User: An arginine on a helix marks this site on an EthD domain-containing protein from Aspergillaceae. How does the starting nanobody meet it?

Target: MPFKLLLFVSRLPHISPEAFKSQYEEHITLVKRLAGDTFPLLHKRTYLARTTVDIPPEGATSRNANTPATVLMGQQSDYDYDVIAEITFADQEGFAAFRQKVSAPDAPEAAAELHAHEAKFMDAEKFGIVVVGDVLETKR

Starting binder: QVQLVESGGGLVQAGGSLRLSCAASGFDFGYFSMAWYRQAPGKEREWVAAISEDKGSTKYADSVKGRFTISRDNAKNTVYLQMNSLKPEDTAVYYCYVWAGLSYWGQGTQVTVSA

Co-folded model of the target and the binder:
Amino acid sequence: MPFKLLLFVSRLPHISPEAFKSQYEEHITLVKRLAGDTFPLLHKRTYLARTTVDIPPEGATSRNANTPATVLMGQQSDYDYDVIAEITFADQEGFAAFRQKVSAPDAPEAAAELHAHEAKFMDAEKFGIVVVGDVLETKR
Amino acid sequence: QVQLVESGGGLVQAGGSLRLSCAASGFDFGYFSMAWYRQAPGKEREWVAAISEDKGSTKYADSVKGRFTISRDNAKNTVYLQMNSLKPEDTAVYYCYVWAGLSYWGQGTQVTVSA
Repeated sequence: MPFKLLLFVSRLPHISPEAFKSQYEEHITLVKRLAGDTFPLLHKRTYLARTTVDIPPEGATSRNANTPATVLMGQQSDYDYDVIAEITFADQEGFAAFRQKVSAPDAPEAAAELHAHEAKFMDAEKFGIVVVGDVLETKR
Repeated sequence: QVQLVESGGGLVQAGGSLRLSCAASGFDFGYFSMAWYRQAPGKEREWVAAISEDKGSTKYADSVKGRFTISRDNAKNTVYLQMNSLKPEDTAVYYCYVWAGLSYWGQGTQVTVSA
């Protein structure tokens, strides 16, 4: 039974959406190198569309006052994250193996390397992980 | 907010024992491997021990193998480091660590081993 996660990731306040995307894509390459064959079967990044504006839209948070998401319906504050990462493992054991590889590495350089990169662009106070239940699709 | 709070450090004579605790909150502890690192003055932070979320795998740095034991209590969201046969070389600030898509460190607890 597949084990899937959604990660909700936000940029640090002073980082542009474009710089964040560049850094996060680099970060996934770093994680893939460190994880080796324990890397997830799928790591899909879905970035919110953002524009630069002079006047904050209604409900904008301070971090995105001038970089609102393109919200067609709903509130700006519901879309403060920059990317949703969907991560798939074959099972929960695959997830455990991945984290053992990257969370408790044999070499101290791995943890330092991850932290140093993350600190440049990721907001640790605005980070979330949730387990995905069923994934159901209807195709045309 | 993820929080890791270490305790149990102190001053101990060589050959003695200490037990460190790390209380974790702000995440579902049972889904994540936990680790201990340490940093002696003027040195890089170095890995000490790690334990898988299901307790099925423990790993140790060569310098502590046989003397230190990592364990966890998932009901209490706590990871432990039992340190026996302590040496002056074990003197360091000890940090609890988790990687959950981002690195999180505790503030550290000082262990000082006197000759």

Reply: The structures and outcomes here are computed predictions, plausible but untested by experiment. Target Arg99 forms a salt bridge with binder Glu53 and touches Tyr31 and Phe32 of the CDR1 loop. In CDR3, Trp99 lies against target Val31, Phe98, Val102 and Leu114 and hydrogen-bonds to Glu118.

User: What does arginine in place of the binder's Tyr104 do?

Reply: Predicted binding is essentially unchanged. This CDR3 position trades a hydrogen bond to the backbone of target Ala124 for packing against that residue. The start remains the running best.

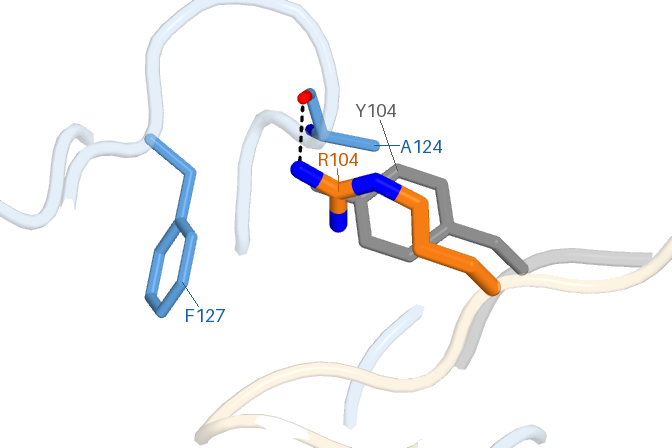
Arginine (orange) in place of Tyr104 (gray), with target Ala124 and Phe127 (blue). Here and below, any dashes link polar atoms that lie close in one sampled model; the text goes by what most predictions agree on, which may be fewer bonds.

User: And tyrosine in place of Ser33, with isoleucine in place of Leu102?

Reply: Computed binding goes up, making this variant the running best. In CDR1, Tyr33 rests on target Gln100 and Ser103, which serine only grazes. In CDR3, Ile102 keeps leucine's nonpolar partners, target Met122, Ala124 and Phe127, but leaves Glu118. Either change could be responsible.

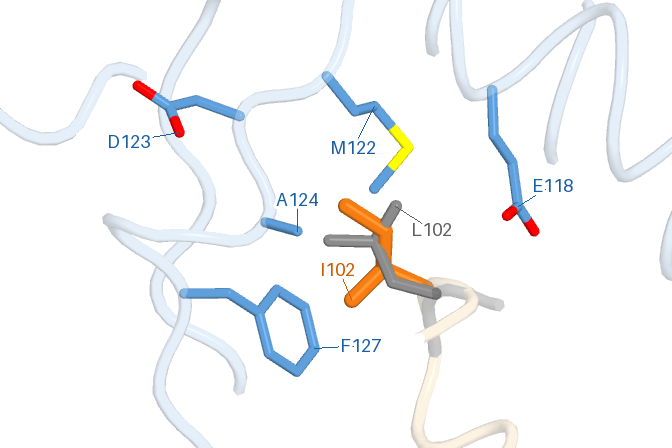
Isoleucine in place of Leu102, with target Glu118, Met122, Ala124 and Phe127.

User: What about tyrosine in place of Gly101 and leucine in place of Tyr104?

Reply: Predicted binding is far weaker than for the running best. Where CDR3's glycine makes little contact, Tyr101 reaches a hydrophobic cluster including target Leu7, Phe95 and Phe127, while Leu104 loses hold of target Ala124. Contacts shift elsewhere too, suggesting that the added ring may displace the binder.

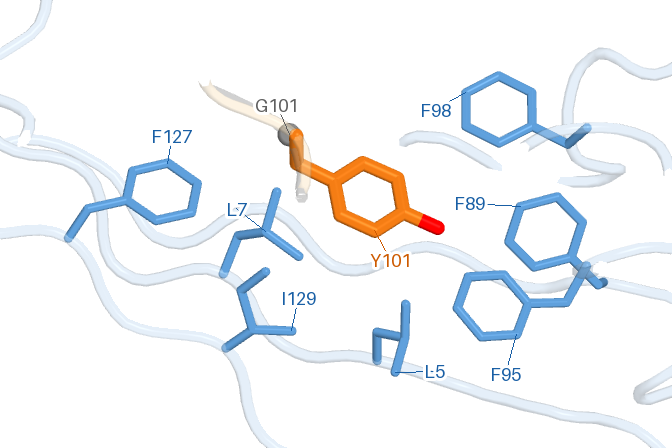
Tyrosine in place of Gly101, with target Leu7, Phe95, Phe98 and Phe127.

User: Threonine in place of Gly101, with arginine in place of Tyr104?

Reply: Predicted affinity falls sharply. Thr101 meets target Leu7 and Arg104 preserves the contacts with target Ala124, but binder Tyr37 and Tyr97 move from target His115 to Ala111. A branched residue may strain the loop, though neither change is isolated here.

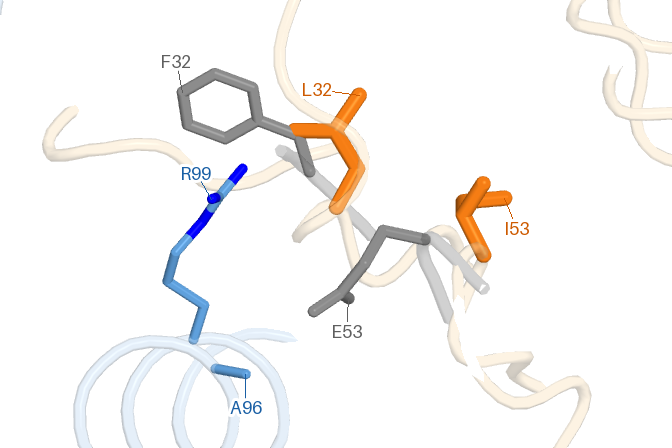
Leucine in place of Phe32 and isoleucine in place of Glu53, with target Ala96 and Arg99.

User: That comparison skips a variant that comes just before the threonine one. What about leucine in place of Phe32 and isoleucine in place of Glu53?

Reply: Predicted binding is reduced against the same running best. Both changes loosen the hold on target Arg99: Leu32 only brushes it, and uncharged Ile53 in CDR2 cannot keep the salt bridge. Neither this variant nor the threonine one is carried forward.

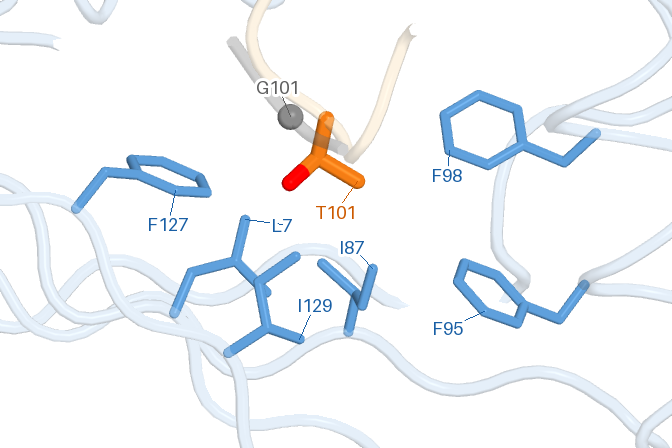
Threonine in place of Gly101, with target Leu7, Phe95 and Phe127.

User: How about tyrosine in place of Phe32 and lysine in place of Tyr33?

Reply: The pair is predicted to be strongly deleterious. The existing rings lie against target Arg99, Gln100 and Ser103, but the variant cannot be placed reliably, so its contacts offer no explanation.

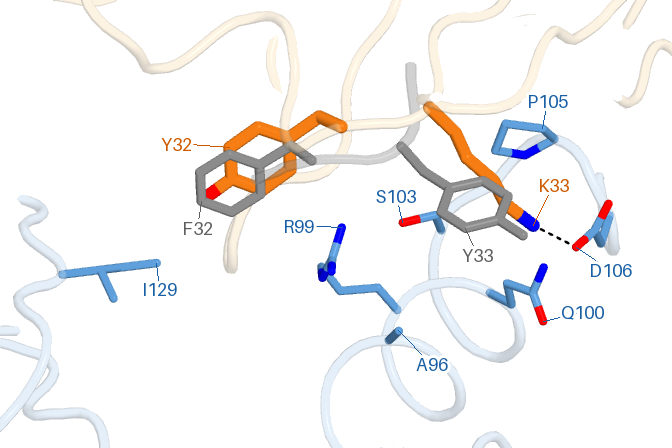
Tyrosine in place of Phe32 and lysine in place of Tyr33, with target Arg99, Gln100 and Ser103.

User: Tryptophan in place of Tyr31, and aspartate in place of Tyr33?

Reply: Predicted binding is much stronger, and both changes join the running best. Trp31 keeps the backbone hydrogen bond to target Arg99 and spreads over Phe3, Gln92 and Phe95. Asp33 gains a salt bridge to target Arg99 and a hydrogen bond to the Gln100 backbone. The broader ring and the complementary charge may both contribute.

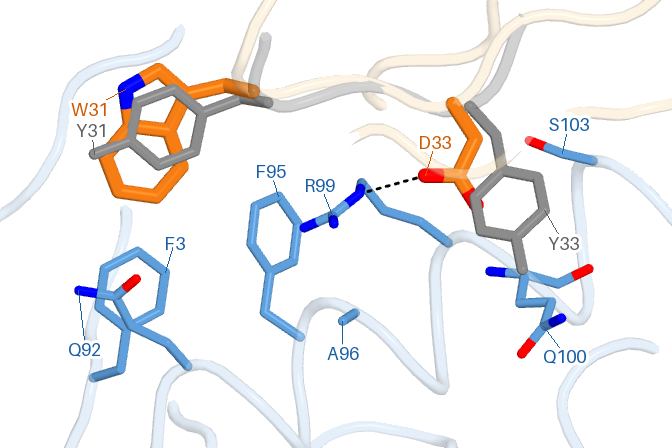
Tryptophan in place of Tyr31 and aspartate in place of Tyr33, with target Phe3, Gln92, Phe95 and Arg99.

User: What of lysine in place of Tyr97 and aspartate in place of Gly101?

Reply: Computed binding goes down steeply. Lys97 in CDR3 retains the contacts with target His115. Asp101 hydrogen-bonds to target Tyr24 but puts a charge against nonpolar Leu7 and Phe127, probably at a cost. Binder Trp99 also loses target Val31 and Leu114.

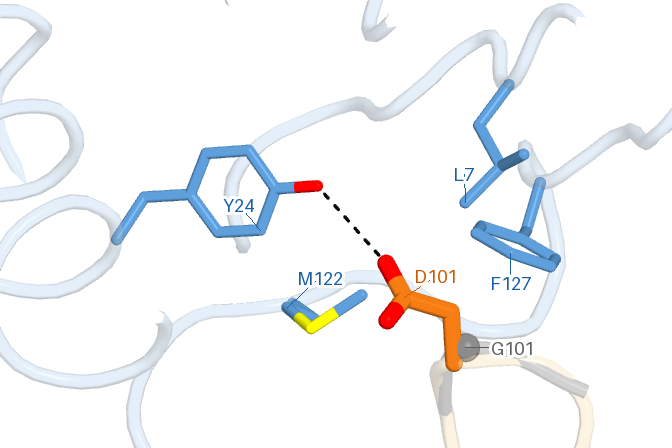
Aspartate in place of Gly101, with target Leu7, Tyr24 and Phe127.

User: And arginine in place of Tyr104 alone, on this running best?

Reply: Predicted binding is greatly reduced. Arg104 keeps the contacts with target Ala124 and adds a salt bridge to Glu125, but binder Trp47 and Ala50 lose contacts with target Ser103, and binder Tyr37 leaves His115. This change is neutral in the starting design, so its effect seems to depend on the surrounding sequence.

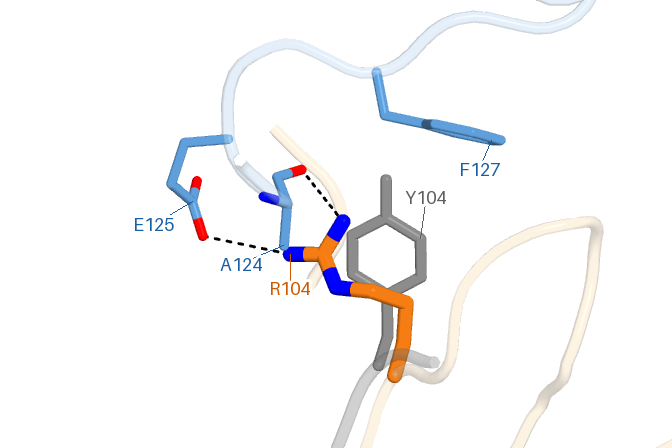
Arginine in place of Tyr104, with target Ala124, Glu125 and Phe127.

User: Leucine in place of Ala100?

Reply: Predicted affinity rises, giving a new running best. Like alanine, this CDR3 leucine only skims target Phe127 and Ile129, now also Leu7, while binder Trp31 gains target Val131. It may fill nonpolar space better, but such light contacts explain little.

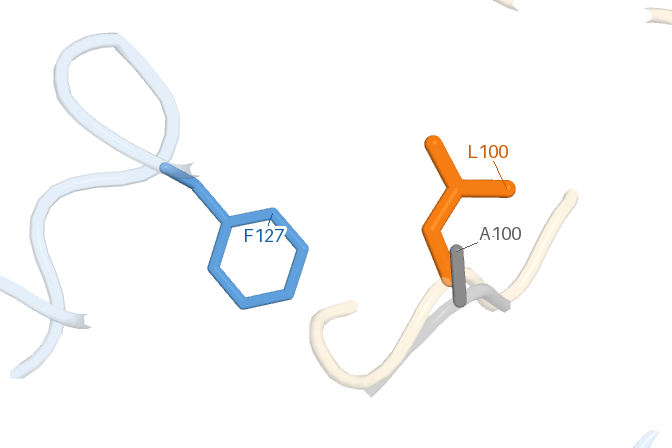
Leucine in place of Ala100, with target Phe127.

User: Isoleucine in place of Trp99?

Reply: Predicted binding is far weaker. Isoleucine touches target Ser103, giving up Val31, Phe98, Val102, Leu114 and the hydrogen bond to Glu118. It probably lacks the reach for this pocket, and its side chain has no hydrogen-bond donor.

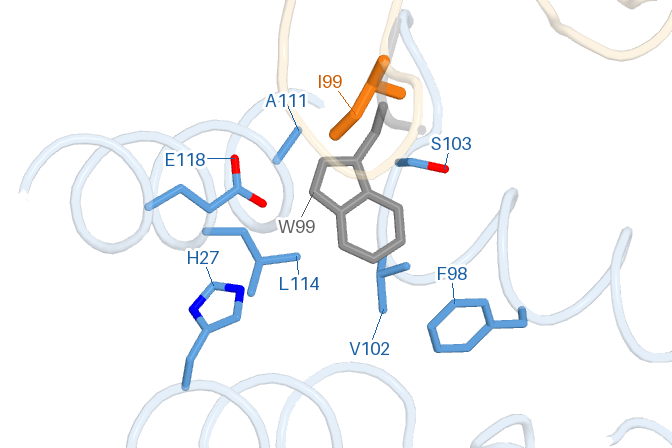
Isoleucine in place of Trp99, with target Phe98, Val102, Leu114 and Glu118.

User: What about isoleucine in place of Phe32 and tyrosine in place of Asp33?

Reply: Computed binding goes down markedly. Ile32 loses the ring's contact with target Ile129. Tyr33 hydrogen-bonds to target Gln100, which may be a poor exchange for the salt bridge to Arg99.

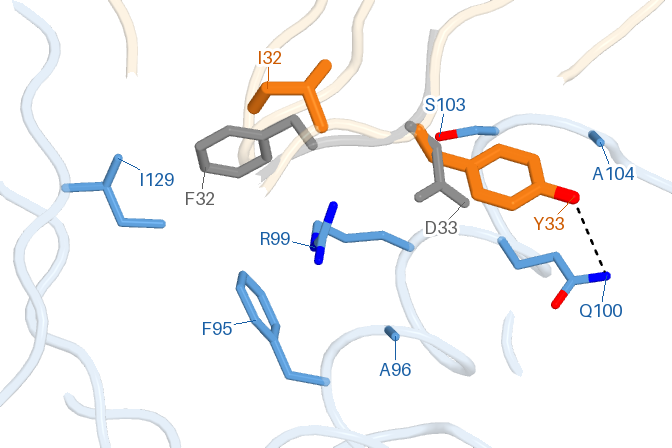
Isoleucine in place of Phe32 and tyrosine in place of Asp33, with target Arg99, Gln100 and Ile129.

User: Leucine in place of Phe32, with aspartate in place of Ser57?

Reply: Predicted affinity falls a long way. Leu32 loses target Ile129, and Asp57 in CDR2 loses serine's faint touch on target Gln100. Both variants with Leu32 fare worse, hinting that the ring matters, though each carries another change.

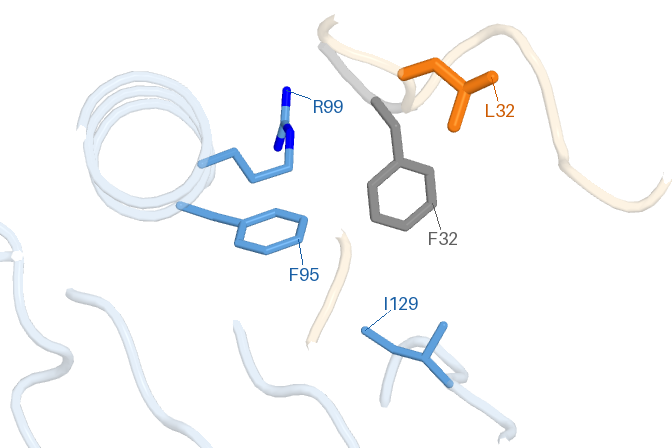
Leucine in place of Phe32, with target Phe95, Arg99 and Ile129.

User: Arginine in place of Asp33 and tyrosine in place of Leu100?

Reply: This is predicted to be highly deleterious, with no dependable bound structure. A positive charge replacing the partner of target Arg99 could be repelled, and Tyr100 could be too bulky.

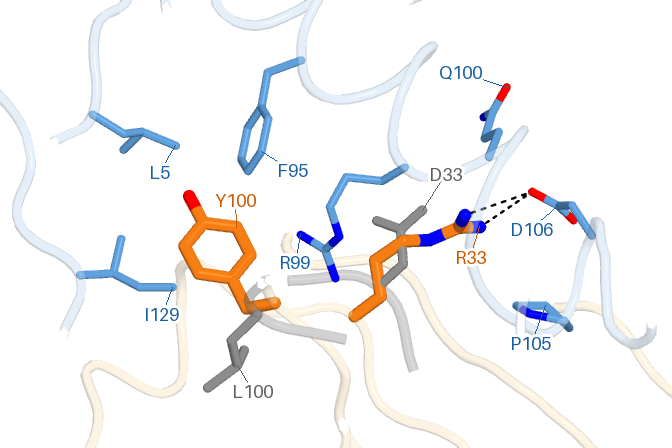
Arginine in place of Asp33 and tyrosine in place of Leu100, with target Phe95, Arg99 and Ile129.

User: And glutamate in place of Asp33, again with tyrosine in place of Leu100?

Reply: Predicted binding is again greatly reduced, and the placement is uncertain. The negative charge survives here, so suspicion falls on the shared Tyr100, although glutamate's extra length may also matter.

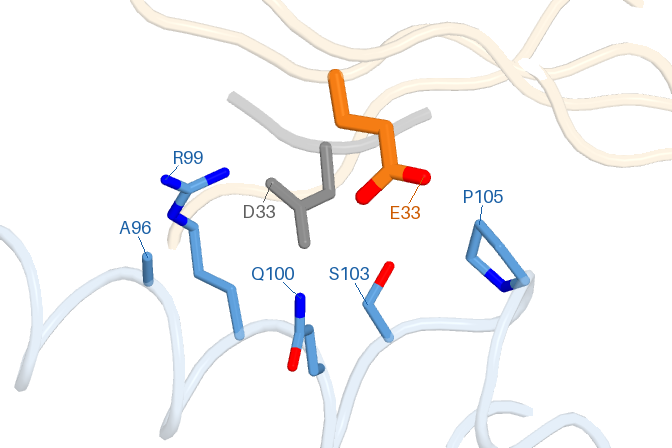
Glutamate in place of Asp33, with target Arg99, Gln100 and Ser103.

User: Aspartate in place of Glu53?

Reply: The change is predicted to be about neutral. The shorter acid still forms the salt bridge with target Arg99, suggesting that either length serves. The running best keeps Glu53.

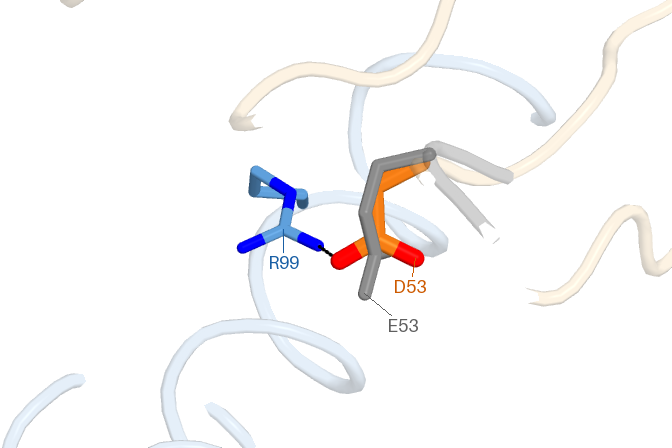
Aspartate in place of Glu53, with target Arg99.

User: Glutamate in place of the binder's Ser103?

Reply: Computed binding goes down drastically. This CDR3 serine hydrogen-bonds to target Glu118 through both backbone and side chain. The variant has no trustworthy structure, but repulsion between the acids is a plausible cause.

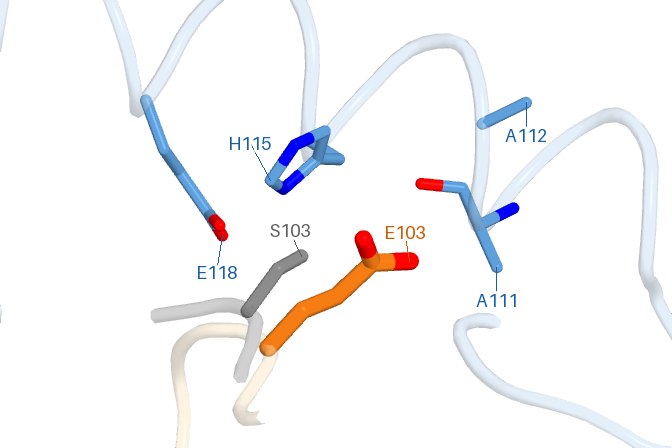
Glutamate in place of binder Ser103, with target His115 and Glu118.

User: Leucine in place of Glu53, and aspartate in place of Tyr104?

Reply: Predicted binding is much weaker. Leu53 touches target Arg99 without pairing with its charge, while Asp104 loses the hydrogen bond and most contact with target Ala124. Either loss could matter.

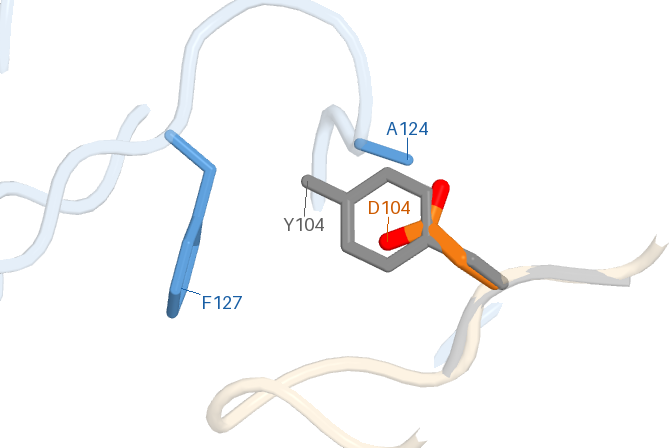
Aspartate in place of Tyr104, with target Ala124 and Phe127.

User: Which design comes out best overall?

Reply: The variant carrying Trp31, Asp33, Leu100 and Ile102, whose predicted binding is far stronger than the start's and whose interface is modelled with confidence.

Its sequence: QVQLVESGGGLVQAGGSLRLSCAASGFDFGWFDMAWYRQAPGKEREWVAAISEDKGSTKYADSVKGRFTISRDNAKNTVYLQMNSLKPEDTAVYYCYVWLGISYWGQGTQVTVSA

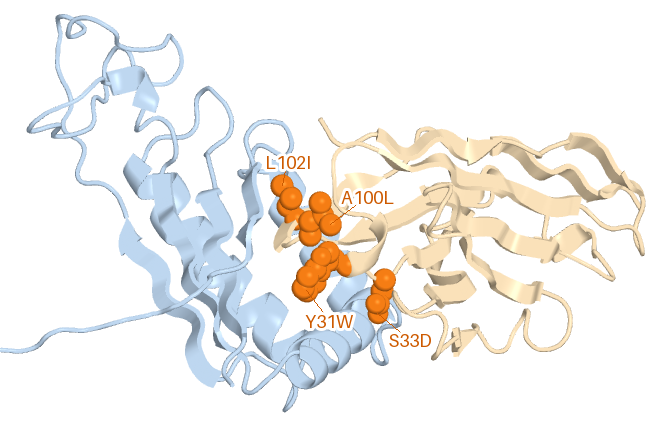
The final complex, with the target pale blue, the binder pale orange and side chains that differ from the start as orange spheres.

User: What does this target want from a binder?

Reply: The predictions favor acids around target Arg99: aspartate at binder position 33 and either acid at 53. Beside them, they favor aromatic Trp31 and Phe32 against target Phe3, Val131 and Ile129, though the CDR1 evidence comes from paired changes.

In CDR3, they favor Trp99 in the hydrophobic pocket, aliphatic residues at 100 and 102, a small hydrogen-bonding serine at 103 facing target Glu118, and tyrosine at 104 against target Ala124. They argue against shrinking Trp99 or putting glutamate at 103 and, less cleanly, against tyrosine at 100 or replacing Gly101. An extra contact need not improve predicted binding when established ones are lost elsewhere.